# Reading a nanobody interface on an acyl-CoA thioesterase

We start with a nanobody that sits against strands and loops of an acyl-CoA thioesterase from Eubacteriales, using its three CDR loops and a little framework.

The target: MRKYETEIRVIYADTDAMGIVYHTNYIKWFEAGRNEYLRQIGYPYSRLEEEGVWLPVAAVNCEYKAPARYDDILLIQTGVAEMKAATVIIKYEIYNKETGELLVTGNSKHAITDPQLKPIRLKKVNPDLFERIMSDI

The starting nanobody: EVQLVESGGGLVQTGDSLRLSCAASGSGFSDYNFAWFRQAPGKQRELVARVSSQGSTNYADFAKVRFTISRDTAKQTVYLQMSSLRPEDTAVYYCAVFDWGKRYWGQGTQVTVSS

Structure prediction before any mutation:
Amino acid sequence: MRKYETEIRVIYADTDAMGIVYHTNYIKWFEAGRNEYLRQIGYPYSRLEEEGVWLPVAAVNCEYKAPARYDDILLIQTGVAEMKAATVIIKYEIYNKETGELLVTGNSKHAITDPQLKPIRLKKVNPDLFERIMSDI
Amino acid sequence: EVQLVESGGGLVQTGDSLRLSCAASGSGFSDYNFAWFRQAPGKQRELVARVSSQGSTNYADFAKVRFTISRDTAKQTVYLQMSSLRPEDTAVYYCAVFDWGKRYWGQGTQVTVSS
């Protein structure tokens, strides 16, 4: 399973009064990693939408291993773990860039839909995207 | 599961160069992120360098001028080229793989830099 990487710097708006990242921000950063993954494979989210493919989130799982703090640089690793007919499972890992410490693991499950949120079969609707994703699994 | 075997350590003098190798066995080499860590006596293990499956590299501050990490998929091997070695680089050097929340370690190779 190929991994795609991006990074962010933690700002005060991301933290609680103790300067520790508030846990809901990791879900936001999973989205950042997912968007960058799609961009790096040639299908930025805007292109997906123009081609009639939406990826609404059905579930998110997040496991916190160690805290991140204000001004840390986080490496966000994203990859597709599983592709089914009308769903995709994406995995995430977040590391402290300077120490290499694993901070967070997680996954998200996405329905594959048209703009009206009706399920579609990606292999039929967009075979090029399907094959591109499958080449990395 | 992956197995990692480090080699290339030894006793060298200040200013010398040394190349560490990490041979990885098992499938999936091209998908792994690799790192070198080191642990000096009485200290915690610290990151030296990492290379992603996409070839992106990241270095600790002490390493970014003097050390180079690389990977060779054909040989299933990761390298750490160390130059301008100093006594403070004396440590056991470990190769590591990060695989979706799991971390696999080699047994380590000793690097000793004399003045």

Numbering runs sequentially along each chain, without an antibody numbering scheme. Every structure and binding effect here is computed, and none is measured.

The nanobody's CDR1 meets the target's N-terminus, while CDR2 reaches target Glu5 and Lys97. In CDR3, Trp100 lies among target Met1, Lys3, Thr78, Gly79, Lys91, Tyr92 and Glu93. Each variant carries substitutions in the nanobody and is compared with the template, the best design so far.

## N58Y

Asn58, in CDR2, rests against target Lys97 and hydrogen-bonds to its backbone. With tyrosine here, the variant ranks far worse. No reliable pose emerges, so we can only suspect that the ring fits poorly in this setting.

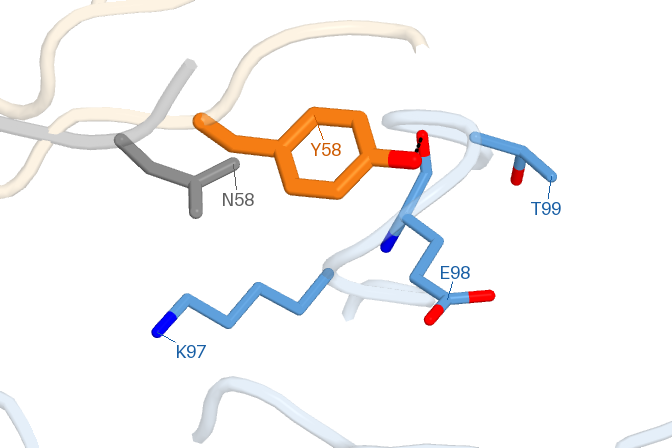
N58Y near target Lys97, Glu98 and Thr99, with the old side chain gray, the new one orange and target residues blue. Throughout, dashed lines are the polar contacts of just the one model drawn; the text goes by what most predictions agree on, which may be fewer bonds.

## R103Q

Arg103, in CDR3, hydrogen-bonds to the backbone of target Gly100. Glutamine is predicted to be helpful, and this becomes our template. The bond survives, so it evidently needs no positive charge. Elsewhere, nanobody Asp31 gains a salt bridge to target Arg2 and Asn33 bonds to target Glu5, while Asn58 loses its backbone bond. The benefit may come from this resettling.

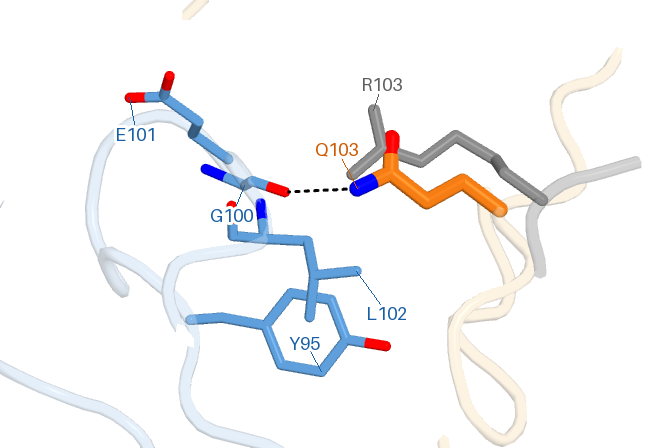
R103Q beside target Tyr95, Gly100, Glu101 and Leu102.

## D31L + F98Y

Asp31, in CDR1, bonds to the backbone of target Met1 and pairs with Arg2. Phe98, in CDR3, lies against target Tyr95 and Gly100, its backbone bonding to Lys3. Replacing both is predicted to be harmless but no improvement, so the template stays. Leucine nestles against Met1 and Arg2, and tyrosine bonds to the Gly100 backbone, perhaps offsetting the lost polar contacts.

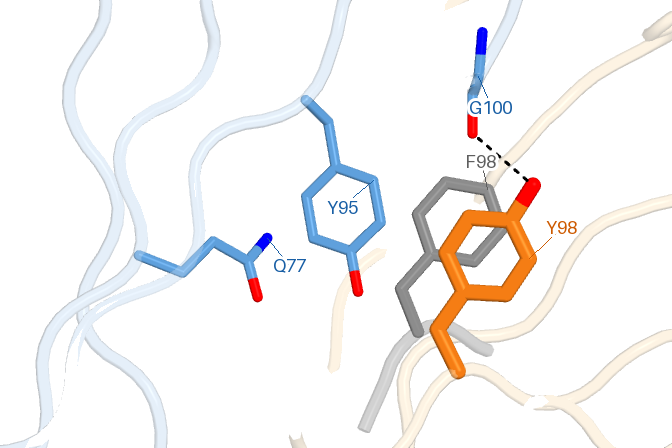
F98Y with target Gln77, Tyr95 and Gly100.

## N58Y on the R103Q template

In this template, Asn58 still has a hydrogen bond to target Lys97. Predicted affinity decreases sharply with tyrosine, and the model cannot place the nanobody with confidence. Losing the small polar side chain may be the cost.

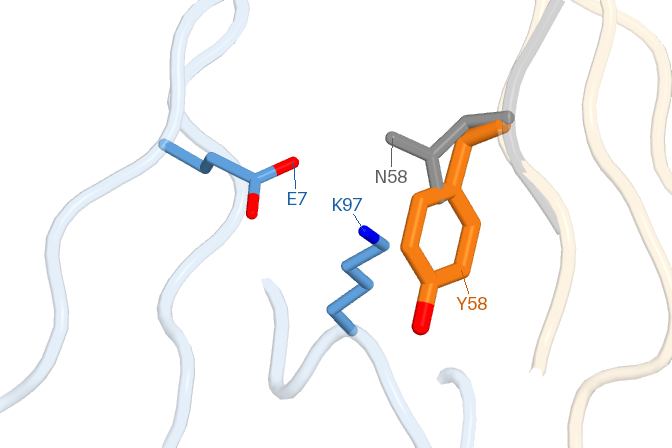
N58Y, laid onto the earlier design's pose, near target Glu7 and Lys97.

## D31L + N58Y + F98Y

Now we combine these substitutions, changing the residues that meet target Met1 and Arg2, Lys97, and Tyr95. The combination ranks far worse and has no dependable pose. N58Y is the likely cause, since the other two together are tolerated on this template.

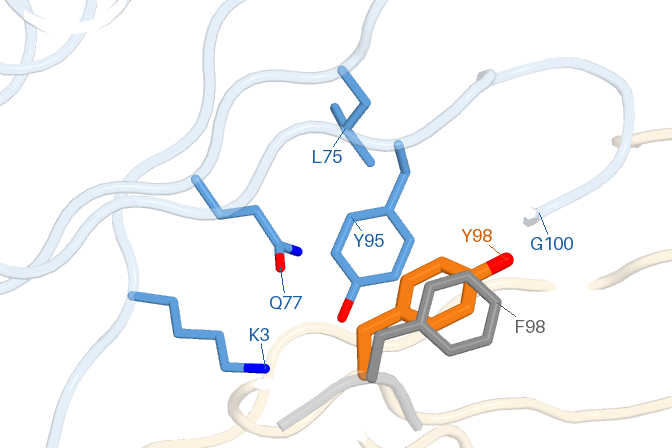
F98Y among target Lys3, Leu75, Gln77, Tyr95 and Gly100.

## F98Y

Here we only add a hydroxyl to Phe98, the ring against target Tyr95 and Gly100. It is predicted to be harmful. Tyrosine keeps the Tyr95 contact and the backbone bond to Lys3, but makes no bond to Gly100, and nanobody Asp31 loses its salt bridge. A hydroxyl without a partner may be a liability.

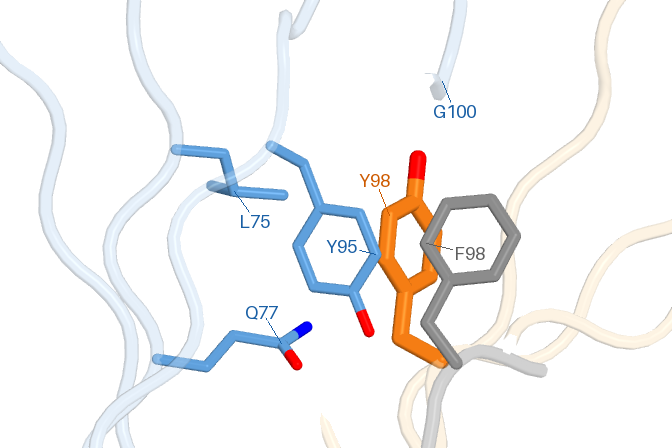
F98Y beside target Leu75, Gln77, Tyr95 and Gly100.

## S30Y + R50I

Ser30, in CDR1, only grazes target Arg2, whereas Arg50, in CDR2, forms a salt bridge with target Glu5 and leans on Leu75. This pair brings a large decrease in predicted affinity, leaving no trustworthy pose. Isoleucine cannot supply the salt bridge, a plausible cause, though neither substitution is tested alone.

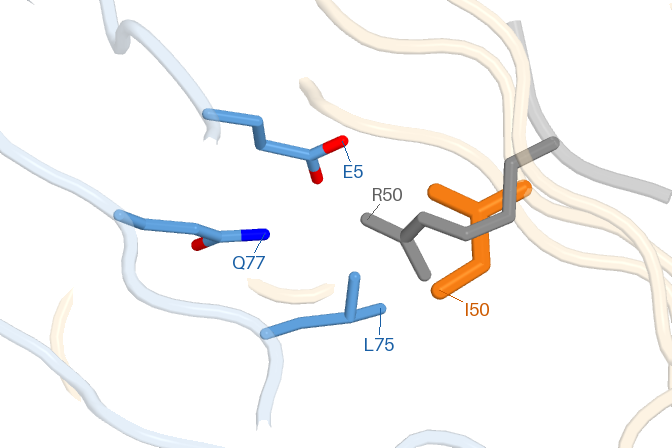
R50I near target Glu5, Leu75 and Gln77.

## G101E

Gly101, in CDR3, bonds through its backbone to target Glu93. The glutamate variant ranks worse. It keeps that bond and adds a salt bridge to target Lys91, but also brings negative charge close to Glu93. Repulsion, or the loss of glycine's flexibility, may outweigh the new pairing.

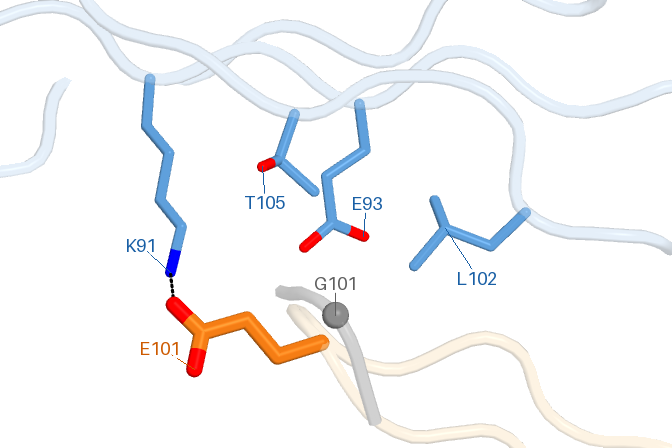
G101E with target Lys91, Glu93, Leu102 and Thr105.

## N33Y

Asn33, in CDR1, touches and hydrogen-bonds to target Glu5. Tyrosine leaves predicted affinity about the same, and we keep the template. The ring lies across target Lys3 and Glu5 and bonds to the Lys3 backbone, while nanobody Asp99 loses its salt bridge to Lys3. It looks like an even trade.

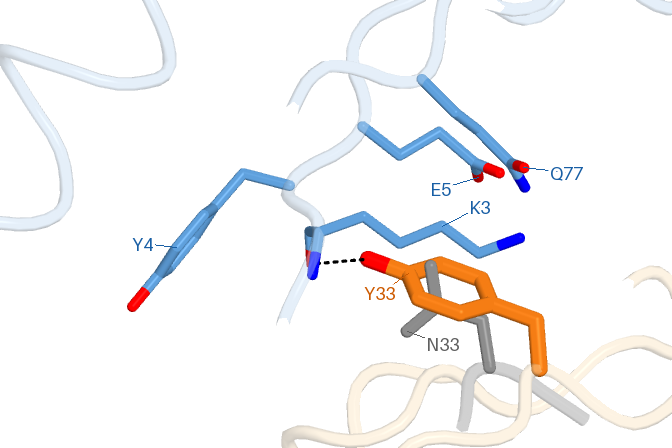
N33Y beside target Lys3, Tyr4, Glu5 and Gln77.

## G101T

We return to Gly101 and its backbone bond to target Glu93. Threonine is predicted to be very harmful, with no convincing pose. Since neutral and charged replacements both lose ground, the loop probably needs glycine's small size or backbone freedom.

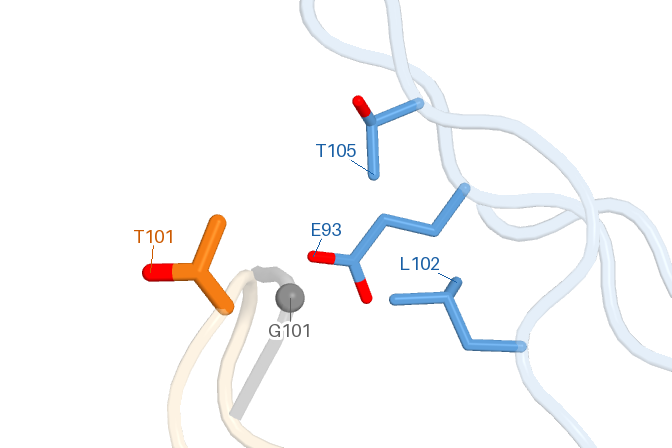
G101T near target Glu93, Leu102 and Thr105.

## N33D + S56N + F98Y

Asn33 bonds to target Glu5, Ser56 in CDR2 has no lasting contact, and Phe98 rests on target Tyr95 and Gly100. With all three replaced, predicted affinity increases, and we carry them forward.

Asp33 forms a salt bridge with target Lys3, despite sitting near the like-charged Glu5. Asn56 takes over hydrogen bonding to Glu5, and Tyr98 bonds to the Gly100 backbone. Nanobody Asn58 regains its Lys97 backbone bond, although Asp31 loses its salt bridge. F98Y alone ranks worse, so the gain presumably depends on its companions, but we cannot divide the credit.

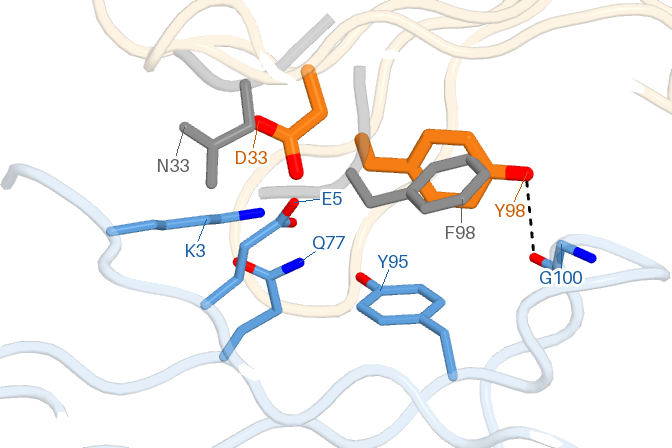
F98Y and N33D with target Lys3, Glu5, Gln77, Tyr95 and Gly100.

## D99E + W100I

In CDR3, Asp99 only brushes target Lys3, while Trp100 spans the patch from target Met1 to Glu93. This variant ranks far worse, and its pose is uncertain. Isoleucine probably cannot cover what the broad indole ring covers, though D99E may contribute.

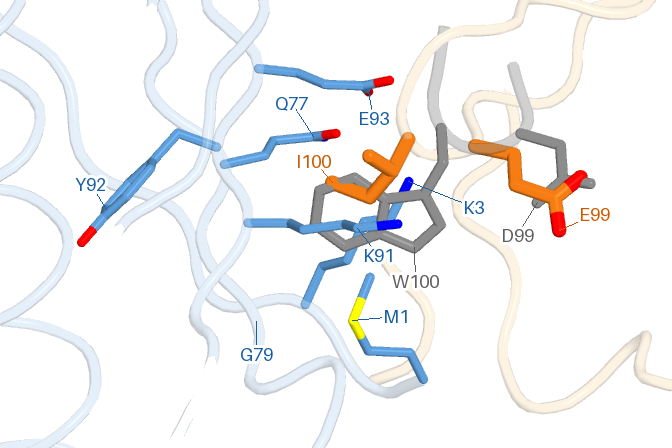
W100I and D99E among target Met1, Lys3, Gln77, Gly79, Lys91, Tyr92 and Glu93.

## Y98L

Tyr98 lies against target Tyr95 and Gly100 and bonds to the Gly100 backbone. With leucine, predicted affinity decreases. The residue's only contact is now a backbone bond to target Lys3, suggesting that it takes an aromatic ring to reach Tyr95.

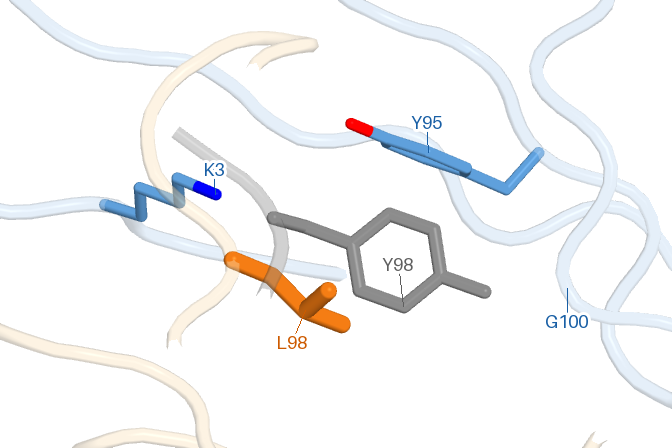
Y98L near target Lys3, Tyr95 and Gly100.

## S30E + Y32W

Neither Ser30 nor Tyr32, both in CDR1, holds a steady contact with the target. Replacing them is predicted to be helpful, giving us a new template. Glu30 just grazes target Arg2 and Trp32 has no stable target contact, but nanobody Asp31 recovers its salt bridge to Arg2. The effect may be indirect, through loop shape or added negative charge.

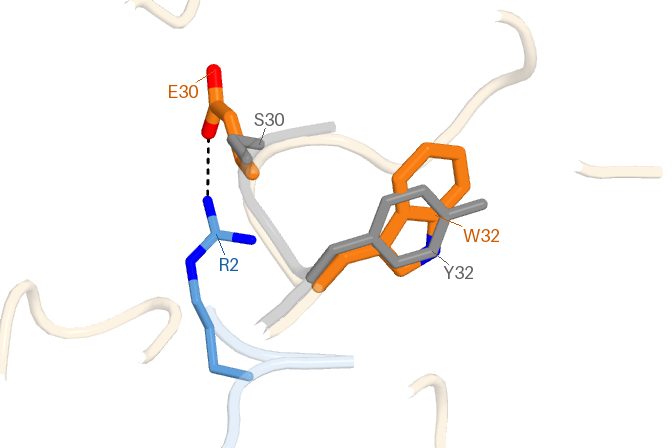
S30E and Y32W beside target Arg2.

## D31L + N58Y

Asp31 now engages target Met1 and Arg2, and Asn58 bonds to the target Lys97 backbone. The double variant ranks about the same, so the template stands. Leu31 leans on Arg2, and Tyr58 lies against target Lys97 and Glu98. Tyrosine at 58 can therefore be accommodated, perhaps because the intervening substitutions support the pose, though the contacts do not settle why.

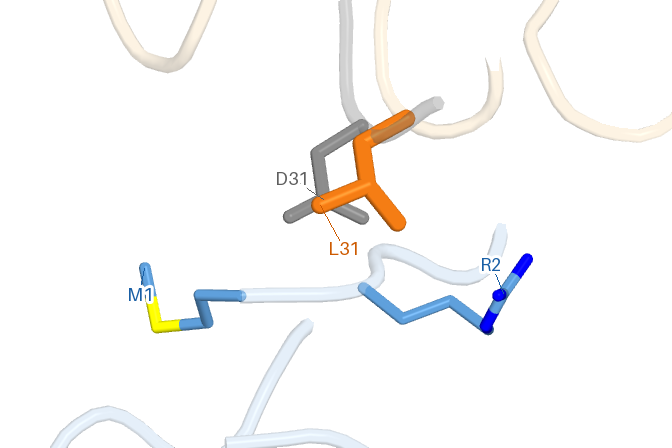
D31L with target Met1 and Arg2.

## D33Y + S52G + W100K

Asp33 pairs with target Lys3, Ser52 in CDR2 skims target Glu5, and Trp100 covers its broad patch. Together, these substitutions are predicted to be severely harmful, and no clear pose remains. Lysine removes the ring and would put positive charge near target Lys3 and Lys91, while D33Y removes a salt bridge. Either could matter, as could S52G.

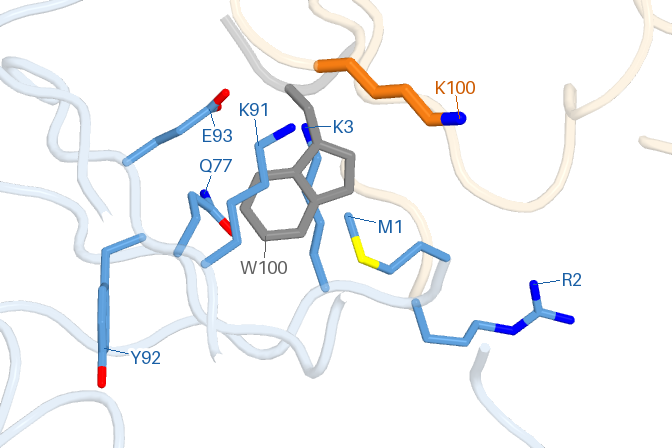
W100K, laid onto the earlier design's pose, among target Met1, Arg2, Lys3, Gln77, Lys91, Tyr92 and Glu93.

## R50H + S53G + W100F

Arg50 holds target Glu5 and Leu75, Ser53 in CDR2 lightly touches target Lys3, and Trp100 fills its usual site. Predicted affinity decreases steeply, without a credible pose. Histidine is shorter than arginine and mostly neutral, and phenylalanine is smaller than tryptophan. Both could weaken key contacts, but we cannot separate them from each other or from S53G.

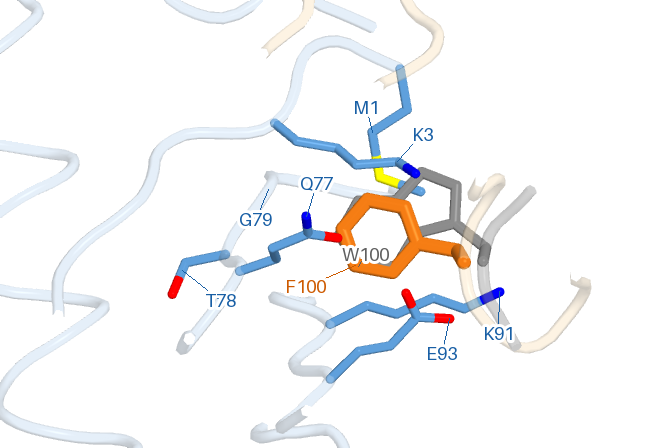
W100F among target Met1, Lys3, Gln77, Thr78, Gly79, Lys91 and Glu93.

## What the predictions favor

The best design carries S30E + Y32W + N33D + S56N + F98Y + R103Q. It ranks far better than the start and has a confidently predicted interface.

Its sequence: EVQLVESGGGLVQTGDSLRLSCAASGSGFEDWDFAWFRQAPGKQRELVARVSSQGNTNYADFAKVRFTISRDTAKQTVYLQMSSLRPEDTAVYYCAVYDWGKQYWGQGTQVTVSS

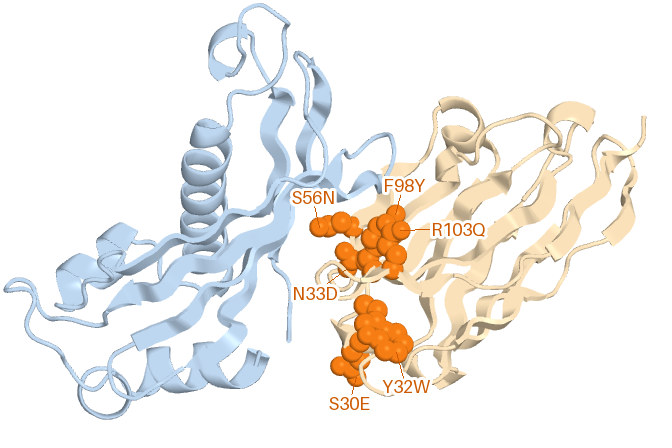
The final complex, with the target pale blue, the nanobody pale orange and side chains that differ from the start as orange spheres.

The predictions favor a broad tryptophan at nanobody position 100, followed by a glycine whose backbone meets target Glu93. Position 98 suits an aromatic ring against target Tyr95, with tyrosine favored only alongside other substitutions. Neutral glutamine serves better than arginine at 103.

Around these, charges match. An acidic CDR1 faces target Arg2 and Lys3 through Asp31 and Asp33, while nanobody Arg50 and Asn56 engage target Glu5. Asparagine at 58, against target Lys97, is the safer choice, since tyrosine's tolerance depends on context.

The predictions argue against glutamate or threonine at 101 and leucine at 98. They also discourage replacing Trp100 or Arg50, although that evidence comes entirely from combined substitutions.